Scientist: The target is UPF0047 protein MJ1081 from Methanocaldococcus jannaschii: MLVIKMLFKYQIKTNKREELVDITPYIISAISESKVKDGIAVIYVPHTTAGITINENADPSVKHDIINFLSHLIPKNWNFTHLEGNSDAHIKSSLVGCSQTIIIKDGKPLLGTWQGIFFAEFDGPRRREFYVKIIGDK

The starting antibody Fv, numbered sequentially along its heavy (HC) and light (LC) chains, is: VH: QVQLVQSGAEVKKPGASVKVSCKASGYIFIAYTIHWVRQAPGQGLEWMGYIAPFSDDAKYNEKFRGKATMTSDTSASTAYMELSSLRSDDTAVYYCARLDTLIDALDYWGQGTTVTVSS VL: DIVMTQSPSTLSASVGDRVTITCKASQDIYYRLAWYQQKPGKAPKLLISDADTIQSGVPSRFSGSGSGTEFTLTISSLQPDDFATYFCQQYYSLPFTFGQGTKLEIK

Predicted starting complex, target first:
């Protein structure tokens, strides 16, 4: 039996201008609901000031260091010309990227022991959306 | 309804071991870590570490490395903590708690398991 | 390890009072602080996360503030149900650490 493509849409509320939010439980839930055992999942962020990245979720200091250092490298105040004044968020979004692809194995995301899937907020607080598209093997 | 139900009170002699269980319900067990927190009589709270049921791997507060062993059984939606070589200063209430990844805080707690170590 | 220091250790107050409990971190933890309430014989209950975000079902008389190294929990008009022990906890880095607790007693 072929497992047809599945598309899941989630909303989250971010609480800080910049933060990494561990959304791994949503991906686990989406894969479980799809009943796909082996395949791929694409996590996509349809926002120009947010992104998606995979990094350590074991010690929270890692995600804090990532956010703090990105804010240092790409400060909000620079000689930008965008009138909204959030060019730093657009740049961080471009550097991090708006999607990630993961492997589905045995009905679970194939992640290393301490890997988490993070929604990266660069211009919050906001109500944000992300998608999980699941494509099963034949 | 997220719920964590712990095993009952234990009375042990010094040198023995004890295994405390924490049965989870109302959520996808492998999606969240389970943390262990102890509270000695009349004292504050002390974080011991956590088990990640997704990978069945644990992170320990270094103070409890070698004393505590944290494991999980995904088929039973249950986390375990075993304390070895018990001493009288291991007498405490031991809590399990779930970490909510959206807020990174311990949002649901078990009722606690009292472990008493006496000669 | 990040040391969390609460003050006062014990606070006596009357119903209707405004009370403030402070928590100091030994290093910058940004906003990564939670407040818990614990009644005798019961598990702790999460009240506030990220220094100022009140959890669902928690009365609006509770509020939190602070960032960096100094944080406060405020109860604007004390109710009988609020007499308990309160703990702060940092979750900026492992190991997670709690303050020693503040016991709020009826005067």
């Amino acid at each position: 039996m072929l497992v047809i493509k599945m598309l899941f849409k989630y909303q989250i509320k971010t609480n800080k201008r910049e933060e990494l939010v561990d959304i791994t439980p949503y991906i686990i839930s989406a894969i479980s609901e799809s009943k796909v055992k082996d395949g791929i999942a694409v996590i996509y962020v349809p926002h120009t000031t947010a992104g998606i990245t995979i990094n350590e979720n074991a010690d929270p200091s890692v995600k804090h260091d990532i956010i703090n250092f990105l804010s240092h490298l790409i400060p909000k105040n620079w000689n930008f010309t965008h009138l909204e004044g959030n060019s730093d968020a657009h740049i961080k979004s471009s550097l991090v990227g708006c999607s990630q692809t993961i492997i589905i194995k045995d009905g679970k995301p194939l992640l290393g022991t301490w890997q988490g899937i993070f929604f990266a907020e660069f211009d919050g607080p906001r109500r944000r959306e992300f998608y999980v598209k699941i494509i099963g093997d034949k | 309804q997220v719920q964590l139900v712990q095993s009952g009170a234990e009375v042990k002699k010094p040198g023995a071991s004890v295994k405390v269980s924490c049965k989870a319900s109302g959520y996808i067990f492998i999606a969240y870590t389970i943390h262990w927190v102890r509270q000695a009589p009349g004292q504050g709270l002390e974080w011991m570490g956590y088990i990640a049921p997704f990978s069945d791997d644990a992170k320990y507060n270094e103070k409890f490395r070698g004393k505590a062993t944290m494991t999980s059984d995904t088929s039973a939606s249950t986390a375990y903590m075993e304390l070895s070589s018990l001493r009288s200063d291991d007498t405490a209430v031991y809590y399990c708690a779930r970490l909510d990844t959206l807020i990174d805080a311990l949002d649901y707690w078990g009722q606690g398991t009292t472990v008493t170590v006496s000669s | 390890d990040i040391v969390m220091t609460q003050s006062p250790s014990t606070l006596s107050a009357s119903v209707g009072d405004r009370v403030t409990i402070t928590c100091k971190a030994s290093q910058d933890i940004y906003y990564r602080l939670a407040w818990y309430q614990q009644k005798p014989g019961k598990a702790p209950k999460l009240l506030i996360s990220d220094a100022d975000t009140i959890q669902s079902g928690v009365p609006s008389r509770f509020s939190g503030s602070g960032s960096g190294t100094e944080f406060t929990l405020t109860i604007s008009s004390l109710q009988p149900d609020d007499f308990a022990t309160y703990f702060c906890q940092q979750y900026y880095s492992l190991p997670f650490t709690f303050g020693q607790g503040t016991k709020l007693e009826i005067k």

Colleague: Every structure and effect described here comes from a computed prediction of the interface, not from measurement.

Scientist: HC Leu102, in CDR-H3, rests against target Tyr26. How would Leu102→Tyr change engagement?

Colleague: It weakens predicted engagement, so leucine stays. The tyrosine meets target Ile12 and Lys13 instead, hydrogen-bonding to the Lys13 backbone, while HC Thr101 loses target Pro25. The new contacts probably don't repay the lost helix packing.

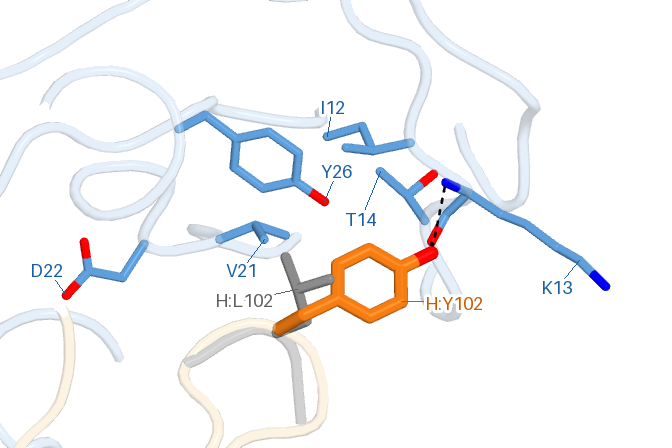
HC Leu102→Tyr, with the old side chain gray, the new one orange, and target residues including Ile12, Lys13 and Tyr26 blue. Each close-up shows one of several predicted models, with close polar atoms joined by dashes; only those that persist from model to model count as bonds in the text.

Scientist: HC Asp57, in CDR-H2, touches target Thr113 and Trp114 and hydrogen-bonds to Thr113. What happens to binding with Asp57→Val?

Colleague: Predicted binding increases, and this mutant becomes the reference. Valine touches both residues without the hydrogen bond, although HC Tyr50 loses target Trp114. A nonpolar group may suit this aromatic patch better than a carboxylate, which is costly to strip of water.

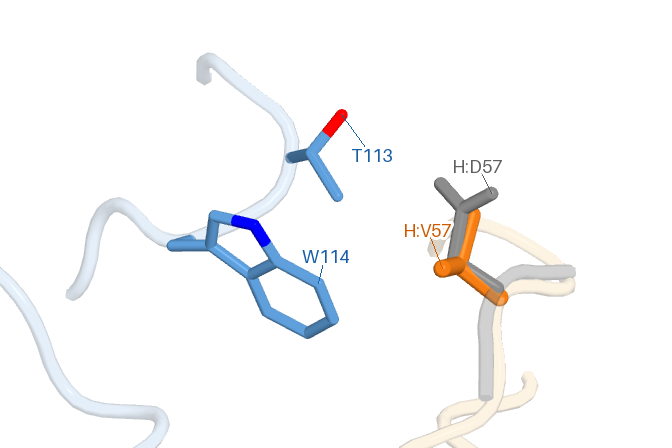
HC Asp57→Val beside target Thr113 and Trp114.

Scientist: HC Ile28, in CDR-H1, contacts target Ser29. True or false: Ile28→His would outperform the reference.

Colleague: False, they are predicted to tie, so isoleucine stays. Histidine meets the same serine, suggesting that this contact doesn't require an aliphatic side chain.

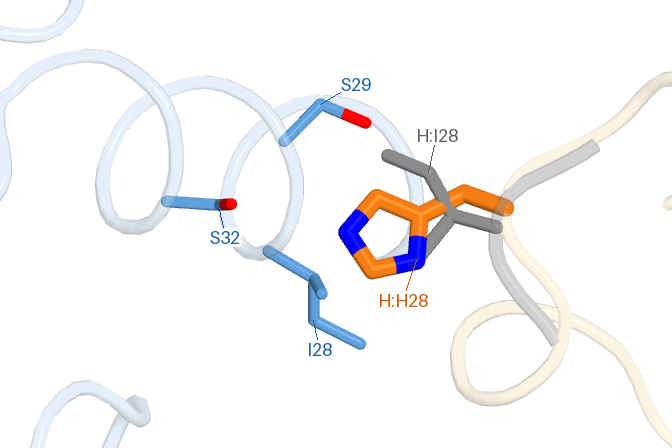
HC Ile28→His near target Ile28, Ser29 and Ser32.

Scientist: HC Ser55, in CDR-H2, only grazes target Thr113. How would Ser55→Gln affect engagement?

Colleague: Modelled engagement is about unchanged, and serine remains. Glutamine hydrogen-bonds to the backbone of target Gly112 and Thr113, but LC Tyr30 loses target Asn68, among other shifts. Gains and losses may cancel.

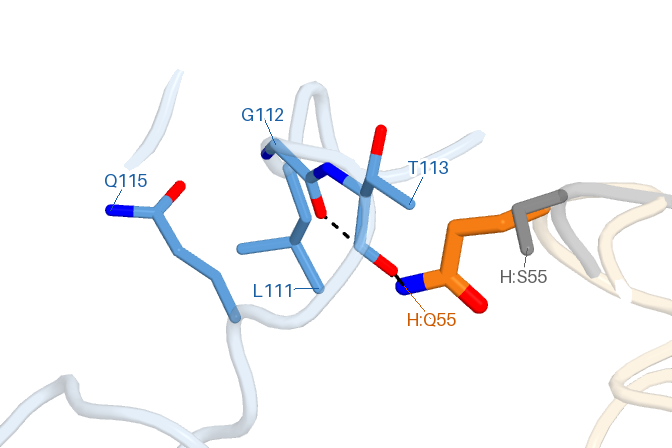
HC Ser55→Gln beside target Gly112 and Thr113.

Scientist: LC Tyr92, in CDR-L3, lies against target His64, and its backbone hydrogen-bonds to that residue and to target Ser61. What does Tyr92→Phe do to binding?

Colleague: Predicted binding decreases, so tyrosine stays. Phenylalanine touches both residues but keeps only the Ser61 bond, and LC Arg32 loses target His64. The hydroxyl may help position the loop indirectly.

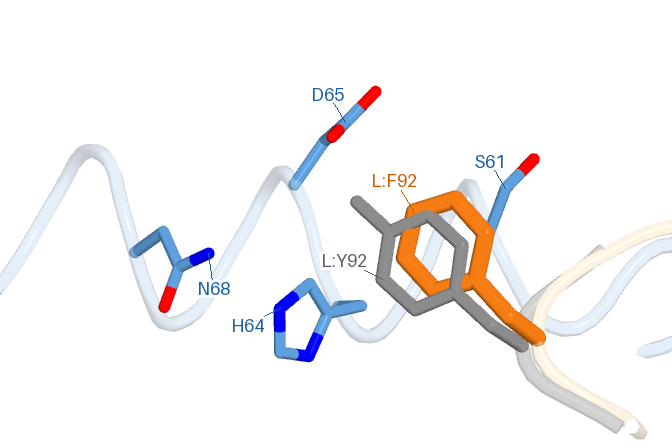
LC Tyr92→Phe near target Ser61 and His64.

Scientist: HC Thr101, in CDR-H3, touches target Asp22 and Pro25, hydrogen-bonding to the Asp22 backbone. True or false: Thr101→His would beat the reference.

Colleague: False, the prediction is roughly a tie, and threonine is kept. Histidine touches both and bonds to the Asp22 side chain instead, plausibly an even trade, although LC Asp52 loses a salt bridge to target Lys16.

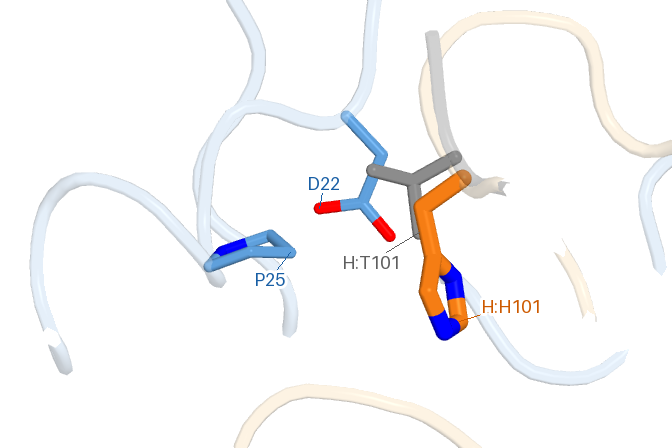
HC Thr101→His beside target Asp22 and Pro25.

Scientist: HC Ala52, in CDR-H2, has no consistent target contact. How would Ala52→Tyr change engagement?

Colleague: It strengthens predicted engagement and joins HC Val57 in the reference. The tyrosine only brushes target Thr24, Ile28, Asn57 and Thr113. Its ring may fill empty space, though such light contacts don't fully explain the gain.

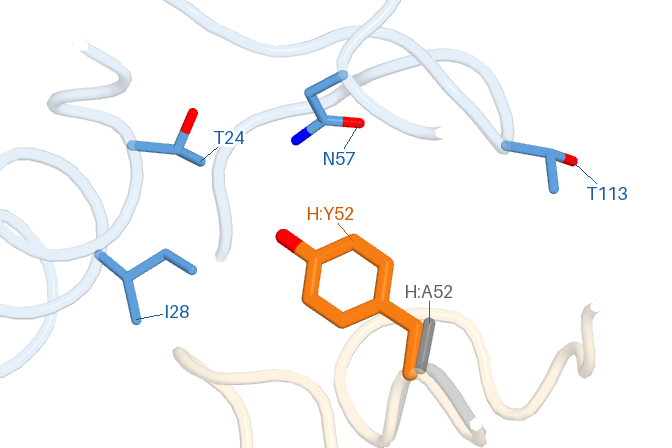
HC Ala52→Tyr among target Thr24, Ile28, Asn57 and Thr113.

Scientist: In this reference, LC Tyr92 still contacts target Ser61 and His64. What happens if Tyr92→Phe is introduced here?

Colleague: Computed binding falls again, and tyrosine stays. Phenylalanine keeps the Ser61 bond and His64 packing, but again loses the backbone bond to His64. LC Arg32 loses nothing this time, so that missing bond is the likelier common cause.

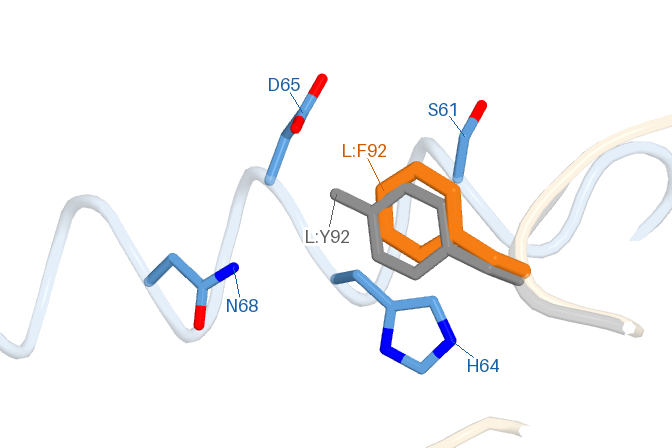
LC Tyr92→Phe with target Ser61, His64, Asp65 and Asn68.

Scientist: HC Tyr32, in CDR-H1, sits against target Pro25. True or false: Tyr32→Met would bind better than the reference.

Colleague: False, they are expected to bind similarly, so the reference stands. Methionine also covers the proline, which seems to need nonpolar surface but not specifically a ring.

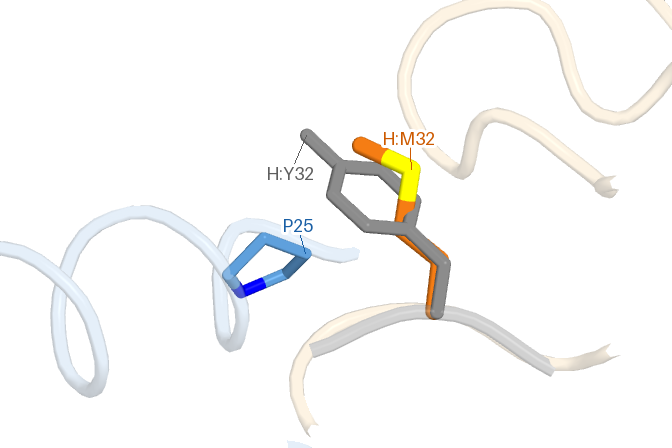
HC Tyr32→Met beside target Pro25.

Scientist: LC Tyr30, in CDR-L1, touches and hydrogen-bonds to target Asn68. How would Tyr30→Asp alter engagement?

Colleague: It leaves predicted engagement about the same, and isn't kept. Aspartate hardly reaches Asn68, but LC Arg32 no longer sits near the like charge of target Lys63. Either reduced repulsion compensates, or the Asn68 contact contributes little.

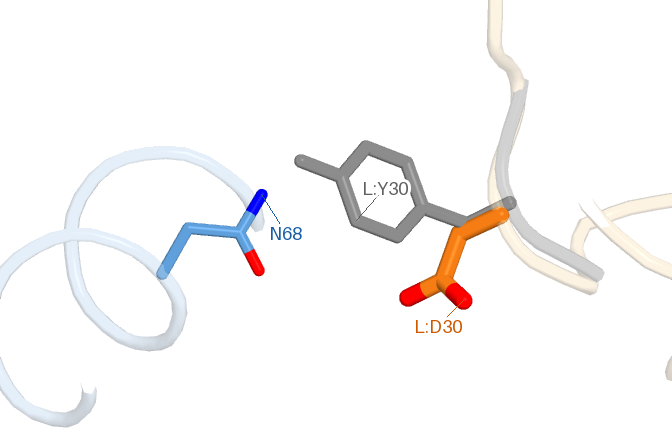
LC Tyr30→Asp near target Asn68.

Scientist: LC Ser93, in CDR-L3, skims target Asp59, Pro60 and Ser61. What happens to binding with Ser93→Tyr?

Colleague: Modelled binding stays put, and so does the reference. Tyrosine settles against target Ser61, and LC Tyr92 gains a hydrogen bond to target Asn68. These additions apparently bring little net benefit.

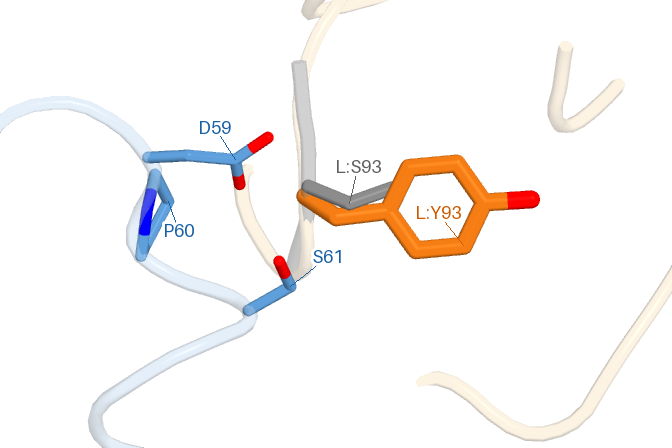
LC Ser93→Tyr beside target Asp59, Pro60 and Ser61.

Scientist: HC Val57 contacts target Thr113 and Trp114. True or false: Val57→Ala would outperform the reference.

Colleague: True, by a slight predicted margin, and alanine is carried forward. It touches only Trp114, but HC Tyr52 now reaches that tryptophan too, and HC Ser55 hydrogen-bonds to the target Thr113 backbone. Alanine may let its neighbours settle closer while keeping the position uncharged.

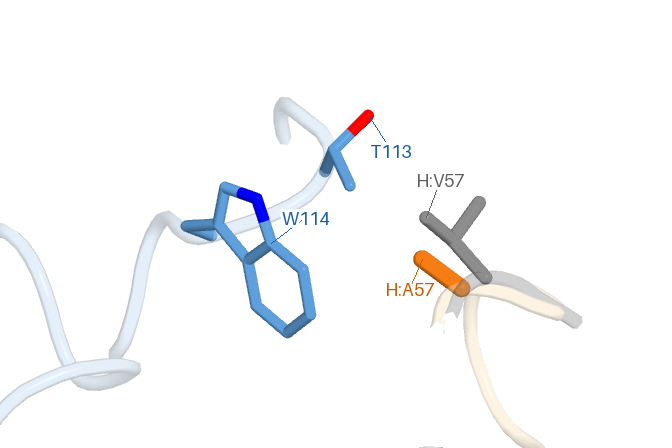
HC Val57→Ala beside target Thr113 and Trp114.

Scientist: HC Ile30, in CDR-H1, leans on target Ile28. How would Ile30→Gln change engagement?

Colleague: Predicted engagement is essentially unchanged, so isoleucine remains. Glutamine preserves the contact, perhaps through its methylene groups.

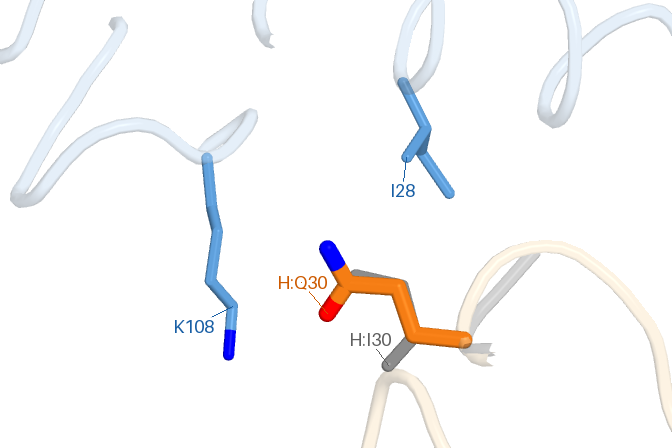
HC Ile30→Gln near target Ile28 and Lys108.

Scientist: HC Thr33, in CDR-H1, makes no lasting contact with the target. What does Thr33→Lys do to binding?

Colleague: Predicted binding increases slightly, making this mutant the reference. Lysine hydrogen-bonds to the backbone of target Asn57. Its length probably brings a donor to a carbonyl that threonine cannot reach.

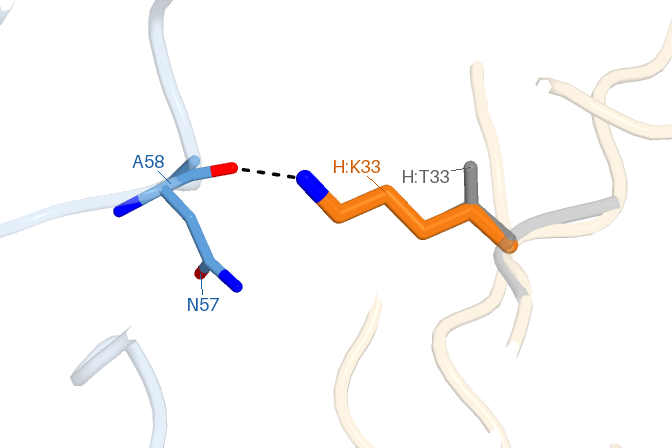
HC Thr33→Lys near target Asn57 and Ala58.

Scientist: LC Arg32, in CDR-L1, touches and hydrogen-bonds to target His64, but lies near the positive target Lys63. True or false: Arg32→Asp would beat the reference.

Colleague: False, they are predicted to be level, and arginine stays. Aspartate removes the repulsion and still bonds to His64, but loses the packing, while LC Tyr92 loses its bond to that histidine. These effects may offset each other.

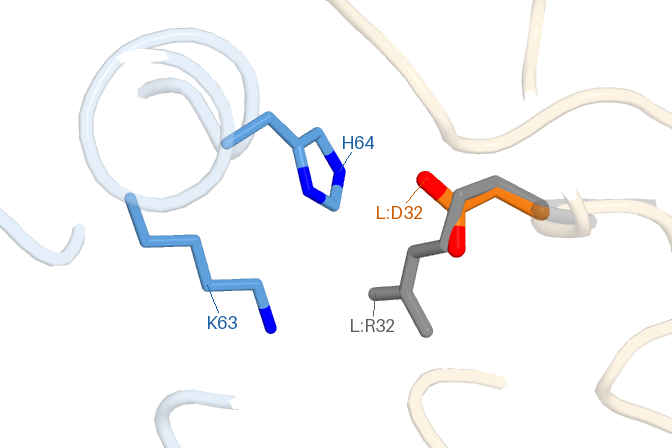
LC Arg32→Asp beside target Lys63 and His64.

Scientist: LC Ser93 still lightly touches target Asp59, Pro60 and Ser61. How would Ser93→Phe affect engagement?

Colleague: Computed engagement hardly moves, so serine is retained. Phenylalanine meets target Ser61, and LC Tyr92 takes over from LC Tyr30 in bonding to target Asn68. As with tyrosine, a ring here seems tolerated without adding much.

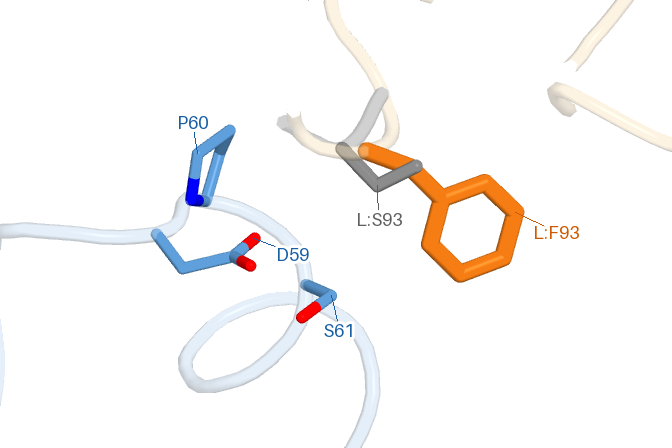
LC Ser93→Phe beside target Asp59, Pro60 and Ser61.

Scientist: HC Ala57 rests on target Trp114. What happens to binding with Ala57→Met?

Colleague: Predicted binding holds steady, and alanine stays. Methionine contacts target Thr113 instead, and HC Tyr50 and Tyr52 lose target Trp114. Gains elsewhere, including a bond from LC Tyr31 to the target Glu18 backbone, may compensate. Across the variants here, being nonpolar appears to matter more than being small.

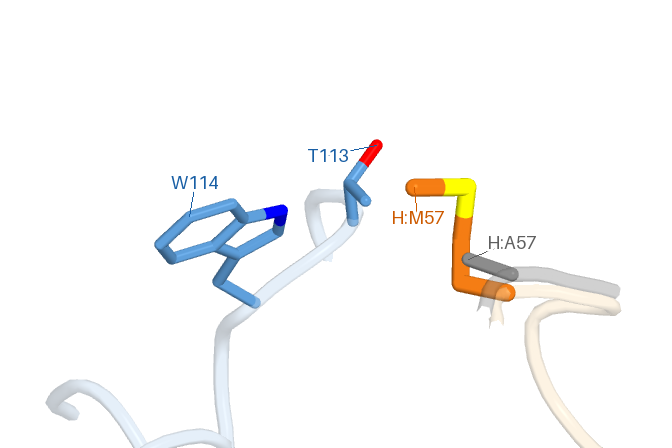
HC Ala57→Met beside target Thr113 and Trp114.

Scientist: HC Ala58, in CDR-H2, makes only glancing contact with target Trp114. True or false: Ala58→Ile would outperform the reference.

Colleague: False, it is predicted to underperform, so alanine remains. Isoleucine still only grazes the tryptophan, while HC Ser55 loses target Thr113 and LC Tyr92 loses its bond to target His64. The branched side chain may disturb the loop's shape.

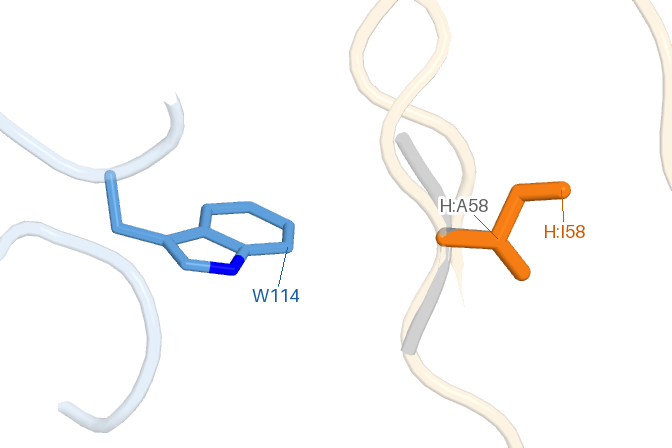
HC Ala58→Ile near target Trp114.

Scientist: Which design ranks best overall?

Colleague: The one carrying HC Thr33→Lys, Ala52→Tyr and Asp57→Ala. It is predicted to bind far better than the start, with a confidently modelled interface: VH: QVQLVQSGAEVKKPGASVKVSCKASGYIFIAYKIHWVRQAPGQGLEWMGYIYPFSDAAKYNEKFRGKATMTSDTSASTAYMELSSLRSDDTAVYYCARLDTLIDALDYWGQGTTVTVSS VL: DIVMTQSPSTLSASVGDRVTITCKASQDIYYRLAWYQQKPGKAPKLLISDADTIQSGVPSRFSGSGSGTEFTLTISSLQPDDFATYFCQQYYSLPFTFGQGTKLEIK

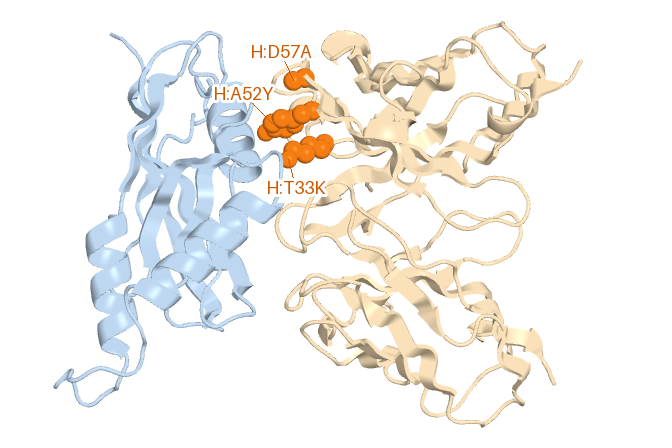
The final complex, with the target pale blue, the binder pale orange, and HC Lys33, Tyr52 and Ala57 as orange spheres.

Scientist: What does this target want from a binder?

Colleague: The predictions favor a nonpolar residue at HC 57 beside target Thr113 and Trp114, with alanine slightly ahead of valine and level with methionine. They also favor tyrosine at HC 52, tyrosine at LC 92 against target His64 and, more modestly, lysine at HC 33 reaching the target Asn57 backbone.

The modelled interface also includes HC Phe54 against target Ile28, Pro109 and Leu111, a salt bridge from HC Asp104 to target Lys63, and LC Leu94 and Phe96 on target Pro60, though no mutant tests these. HC 28, 30, 32, 55 and 101 and LC 30, 32 and 93 accept the replacements tried without clear benefit.

The predictions argue against aspartate at HC 57, enlarging HC Ala58 to isoleucine or HC Leu102 to tyrosine, and removing the hydroxyl of LC Tyr92.